A binder to this member of the Glyoxalase/Bleomycin resistance protein/Dioxygenase superfamily, from Actinomycetota, faced a mixed chemical problem. The site set leucines and aromatic rings among histidines and charged side chains, so covering its greasy surface risked cutting polar groups off from water.

Target sequence: MENEDLFTCIDHVAYACPDADEAAKFYIETFGWHEIHREENPEQGILEIMMAPAAELTPDMTQVQMISPISETSTTAKWLEQHNGRAGLHHMAWRVDDIDAVSATLRERGVRLLYDEPKIGTGGNRINFMHPKSGRGVLIELTQYPKNA

Starting minibinder, 92 residues: GPDELLFKLAKKASPAEAIFAASSYQEYEESGDAEKFYESLVDYLEGLDDKDRGTYMMIHIIREEYKKEFGEEIEVSEETQEEVEKAVEEEQ

Structure prediction before any mutation:
Amino acid sequence: MENEDLFTCIDHVAYACPDADEAAKFYIETFGWHEIHREENPEQGILEIMMAPAAELTPDMTQVQMISPISETSTTAKWLEQHNGRAGLHHMAWRVDDIDAVSATLRERGVRLLYDEPKIGTGGNRINFMHPKSGRGVLIELTQYPKNA
Amino acid sequence: GPDELLFKLAKKASPAEAIFAASSYQEYEESGDAEKFYESLVDYLEGLDDKDRGTYMMIHIIREEYKKEFGEEIEVSEETQEEVEKAVEEEQ
């Protein structure tokens, strides 16, 4: 069995927390990180803040995605309730160039993916998720960016 | 069981719903509390503002799996019950 490089980088690590704005401010002031983007998603009921260790992104630079609820019915609010109100790692996203090819290889190796076919996520990305048992304690997203300009 | 349920739900779930279901499964793995896993999913789905036929089918699927395992049905509001029944009839 061949070991190929399946992933290009860790695209982001998601932190769920009670107050993403406060968390982002702390990262800026204490660690010197930079806010790249922020967005409220009313349908999901969350505030999302993307943080990077440098003001300009390089293609493979990992970001920290801070998410917090703006609605009591959001997935993030329920997640925090399940985790006793404490902030913590929510999921990690691994970037791939060809999600179909990578998915086939992972399935051959016994990895279970939740979707039969990738779905469209934020920004038009094609995404899938590993079954939690395959992630060995970490929720893993696979994400393929749309064609780059 | 909870394992099979995740795959059944994924066919109908949005990415946000799939992430929540997977996170709830991780909590179940640590606690061993399958009842809480099913109940948390129904609670989340029933609380959504923009529920559609797919949402009610997911509620139905979870309630059927719960009933298979525990012999009881998770209670929902009368409105949800009516919409689940309607969605099930339309699926057939």

Every structure and outcome here was a computed prediction, with nothing measured at the bench. The binder met the target mainly through its first and second helices, and each round mutated the running best.

In round 1, F7Y, K11A, K12R and A22E were predicted to be severely damaging. Binder F7 had rested on target R112, L114 and H131, and binder A22 on target P132 and L139. The variant could not be placed reliably, but a charge at that nonpolar second spot was a plausible liability.

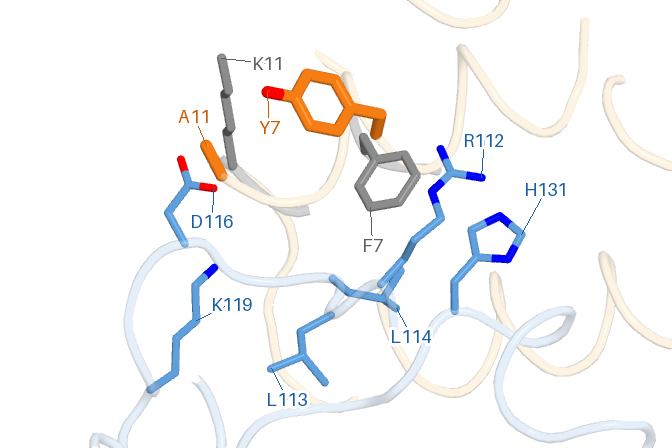
F7Y and K11A are overlaid on the earlier pose near target R112, L114, D116, K119 and H131, with old side chains gray, new ones orange and target residues blue. Here and below, any dashes link polar atoms that lie close in one sampled model; some don't hold up in repeat predictions, and the text doesn't count them.

Round 2 tried K11R, P15V and E29Q, also predicted to be highly damaging. Binder P15, early in helix 2, had lain against target I127 and F129, and binder E29 against target K133. Proline may have suited the start of the helix, but no dependable pose emerged to show what went wrong.

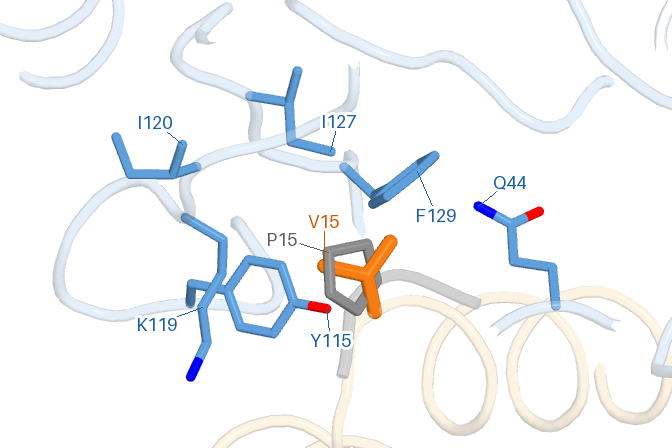
P15V is shown with target Y115, I127 and F129.

Round 3 brought A16G, A18M and D49K, predicted to be strongly advantageous. In helix 2, binder M18 kept alanine's contacts with target Y115 and F129 and also reached L114, suggesting that a long, flexible side chain filled this hydrophobic patch better. Binder G16 only grazed target Q44 and T75, where alanine had packed, and loop position 49 had no lasting contact before or after. Binder S14 and E27 gained hydrogen bonds to the target's Y115 backbone and H83, respectively, while backbone bonds to target K119 disappeared. All three mutations were carried forward and shared the credit.

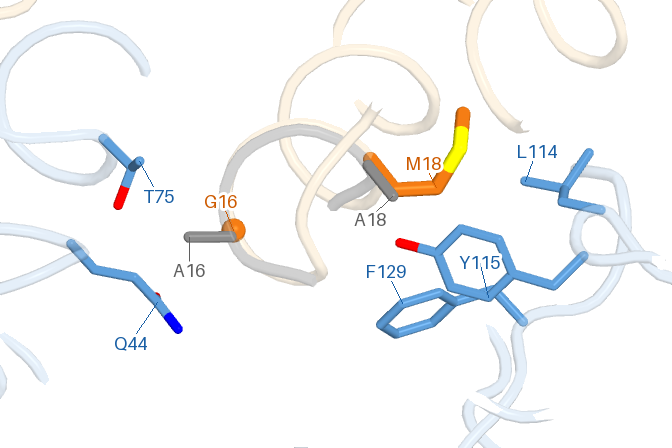
A18M and A16G are shown with target Q44, T75, L114, Y115 and F129.

S14N, I19Q and S23N, in round 4, were predicted to be damaging. Binder N14 kept the loop's backbone bond to target Y115. In helix 2, binder Q19 hydrogen-bonded to target H91 but lost isoleucine's packing on L139, and binder N23 bonded to target H90 where serine had bonded to W79. Binder Q26 also let go of target G137 and L139. The new polar contacts may not have repaid the lost packing.

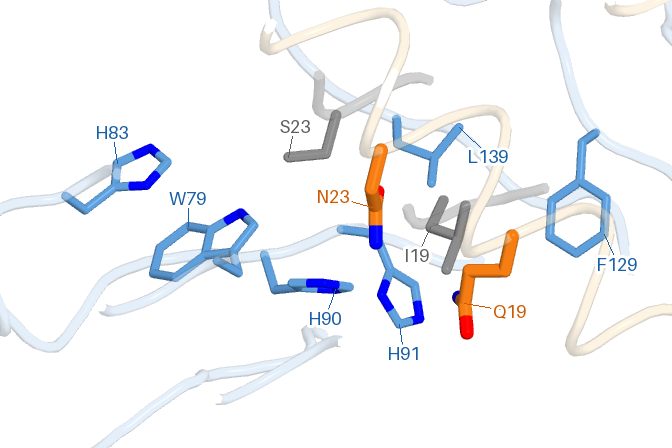
I19Q and S23N are shown with target W79, H90, H91 and L139.

Round 5 combined A10L, M18S, Q26L and E27Y, with a severely damaging predicted effect. No trustworthy pose remained. Serine was probably too short and polar to replace binder M18 on target L114, Y115 and F129, although enlarging binder A10 against target Y115, or binder E27 against target H83, could also have hurt.

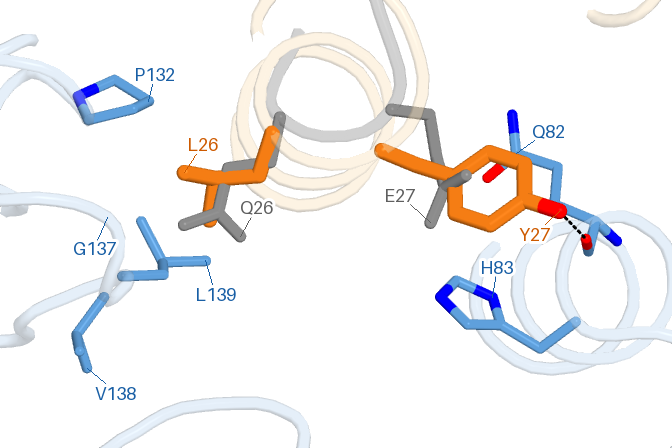
Q26L and E27Y are shown with target H83, P132, G137 and L139.

In round 6, I19Q, S23N, Q26L and E27V were predicted to be advantageous. Binder L26 traded glutamine's bond to the target G137 backbone for packing along P132, G137, V138 and L139. Binder V27 leaned on target Q82, whereas glutamate had bonded to H83. Binder Q19 lay against target H90, F129 and L139, while binder N23 touched target W79 and L139 and hydrogen-bonded to both the backbone and side chain of H90. Since I19Q and S23N had also appeared in round 4, their value seemed to depend on their neighbours. All four mutations joined the running best.

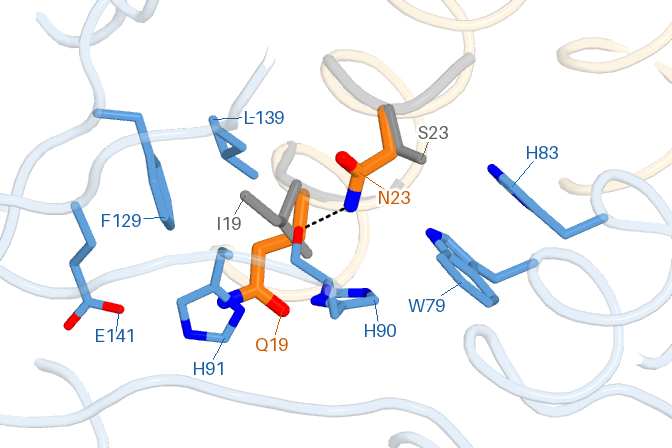
I19Q and S23N are shown with target W79, H90, F129 and L139.

Round 7 made the reversions M18A, Q19I, N23S and L26Q, predicted to be heavily damaging. Binder A18 no longer reached target L114, binder S23 lacked the bonds to target H90, and binder Q26 held only target P132. Binder I19 added packing on target H91, apparently too little to offset the losses along helix 2.

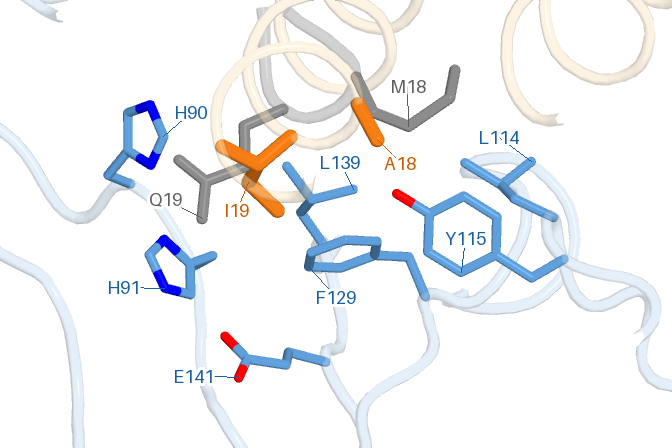
Q19I and M18A are shown with target H90, H91, L114, Y115 and F129.

For round 8, the prediction for F20D, A22M and K49T was severely damaging. Binder F20 had lain on target K78 and Q82, whereas aspartate touched Q44 and hydrogen-bonded to T75. Binder M22 added target L114 and F129 to alanine's contacts, and binder T49 had no stable partner. Meanwhile binder Q19 lost target L139, and binder N23 its bond to the target H90 backbone, so the new contacts may have unseated helix 2.

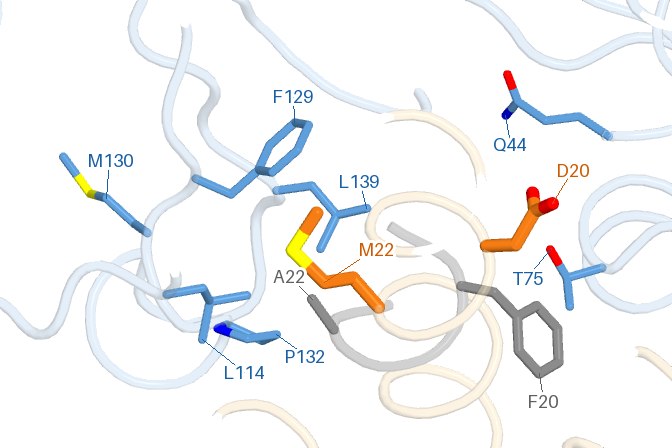
A22M and F20D are shown with target Q44, T75, L114, F129 and P132.

E4D, L6I, M18A and L48V followed in round 9 and were predicted to be very damaging. In helix 1, the shorter binder D4 lost the salt bridge to target R112, and binder I6 lost target P132. Binder A18 only brushed target L114 and Y115, and the adjoining loop lost its backbone bonds to Y115. Binder position 48 stayed out of the interface. This again fitted a role for methionine without isolating it.

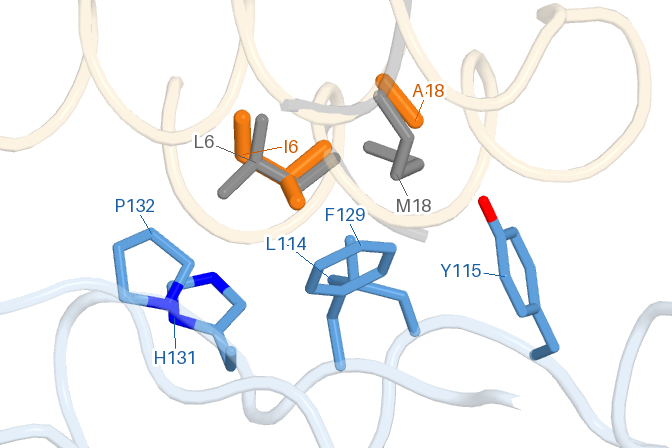
L6I and M18A are shown with target L114, Y115, H131 and P132.

Round 10 introduced G16A, Q19I, F20Y and S24A, predicted to be damaging. Binder A16 settled against target Q44, but binder I19 lacked glutamine's contact with target H90. Target Q82 lost both its packing with binder position 20 and its hydrogen bond from binder S24, which probably loosened that edge of the interface.

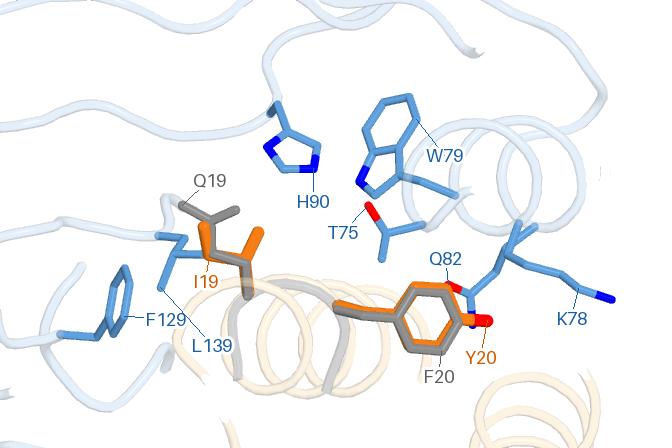
Q19I and F20Y are shown with target K78, Q82, H90 and F129.

In round 11, F7Y, P15W and A22M were predicted to be severely damaging. Binder W15 gained target F129, and binder M22 again reached target L114 and F129. However, binder Y7 lost target R112, and the salt bridges from binder E4 and K11 to target R112 and D116 vanished. Extra bulk on helix 2 may have pushed helix 1 out of position.

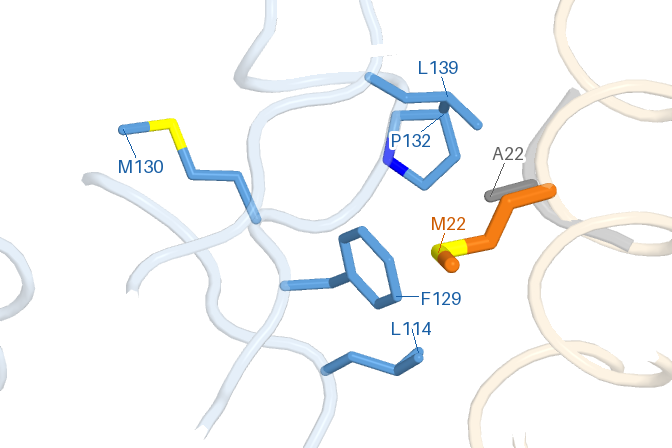
A22M is shown with target L114, F129, P132 and L139.

A10Y, F20L, N23L and E29D made up round 12, predicted to be highly damaging. Binder L23 still packed near target H90, but its side chain could not hydrogen-bond, and binder L20 exchanged target Q82 for T75. Binder Y10 bonded to target D116, which lost its salt bridge with binder K11, while binder D29 gained one with target K133. Stripping the target histidine of its polar partner may have outweighed the gains.

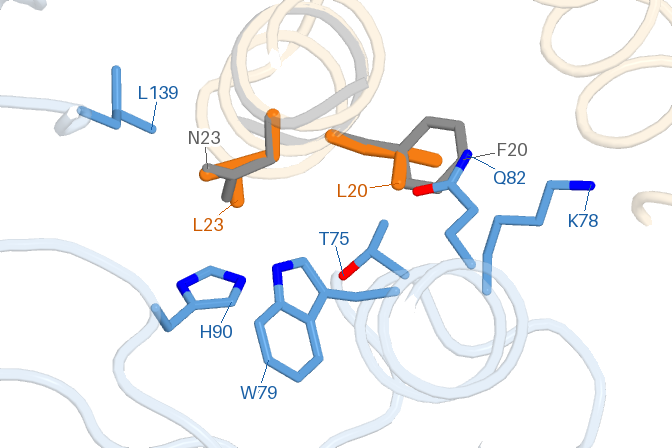
N23L and F20L are shown with target T75, K78, W79 and H90.

Round 13 tested N23F, S24N, Y44W and G47N, and the predicted effect was severely damaging. Binder F23 lay on target W79, H83 and L139 without asparagine's bonds to H90, a likely cost. Binder N24 kept the bond to target Q82. In helix 3, binder W44 gained a bond to the backbone of target T73, a residue that binder position 47 still only skimmed. Helix 1 lost polar links to target R112 and H131.

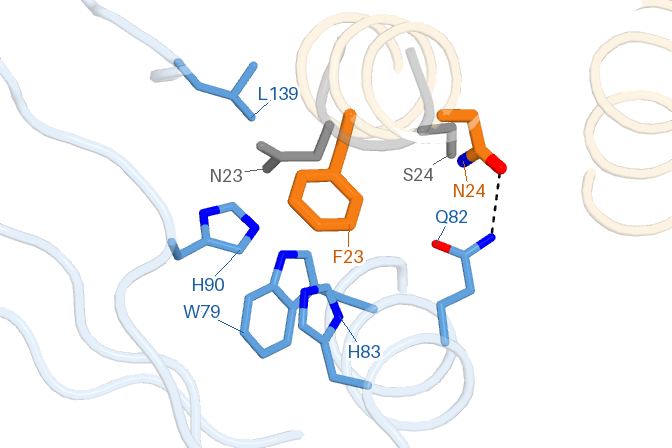
N23F and S24N are shown with target W79, Q82, H83 and H90.

In round 14, A22W, E29D and D43Q were predicted to be heavily damaging. The variant's placement was uncertain, but tryptophan probably could not fit where binder A22 had met target P132 and L139. D43Q also removed the helix 3 charge that had paired with target K78.

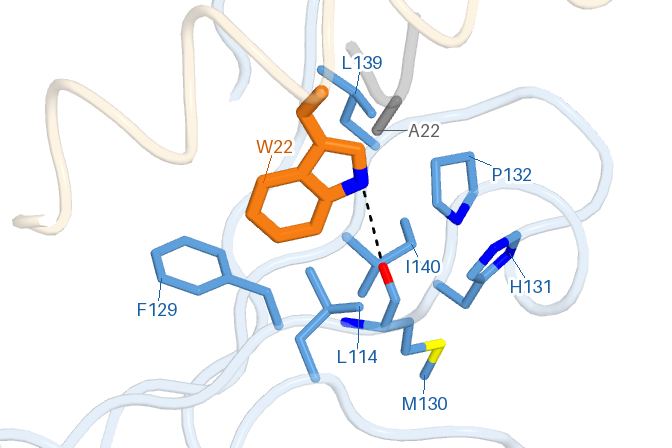
A22W is shown with target F129, P132 and L139.

Round 15 paired M18V and A22F with S24H, a set predicted to be severely damaging. Without a credible pose, the cause remained open. Valine may have fallen short of methionine's hydrophobic patch, phenylalanine may have crowded target P132 and L139, and histidine may have disturbed the bond to target Q82.

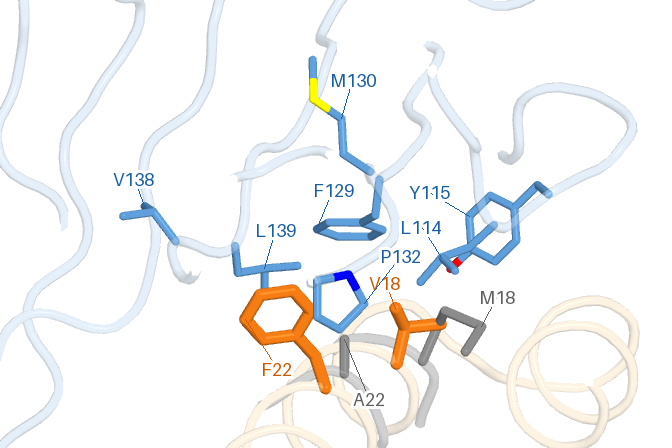
A22F and M18V are shown with target L114, Y115, P132 and L139.

The overall best was the round 6 design, carrying A16G, A18M, I19Q, S23N, Q26L, E27V and D49K. Together these mutations were predicted to be strongly advantageous over the start, and the interface was modelled with confidence.

Final sequence: GPDELLFKLAKKASPGEMQFAANSYLVYEESGDAEKFYESLVDYLEGLKDKDRGTYMMIHIIREEYKKEFGEEIEVSEETQEEVEKAVEEEQ

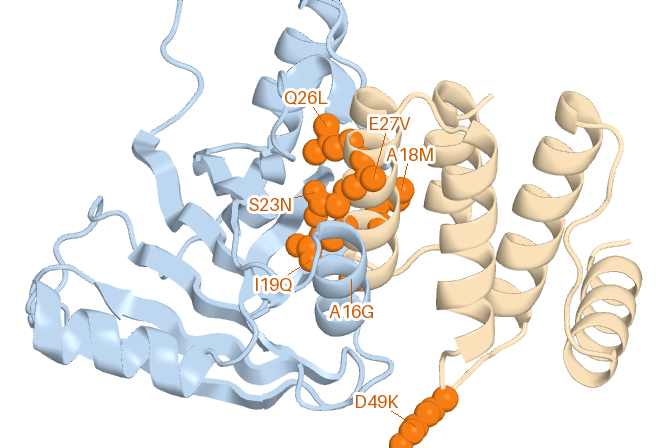
The final complex is shown with the target pale blue, the binder pale orange and side chains that differ from the start as orange spheres.

The predictions favored an interface centred on binder helix 2, although no mutation was tested alone. They preferred a long hydrophobic side chain at binder position 18 for target L114, Y115 and F129, and leucine at binder position 26 for target P132 and the G137 to L139 loop. Alongside binder L26 and V27, they favored amides at binder positions 19 and 23 facing target H90. Binder F20 and S24 supplied a ring and a hydrogen bond for target Q82. In helix 1, nonpolar binder L6 and F7 covered target L114 and H131, flanked by salt bridges from binder E4 and K11.

The predictions disfavored sets that shortened binder M18, made position 23 hydrophobic, or replaced P15 or F20. Most consistently, they favored keeping binder position 22 small, since every variant with a charged or larger residue there fared far worse, even when it added packing.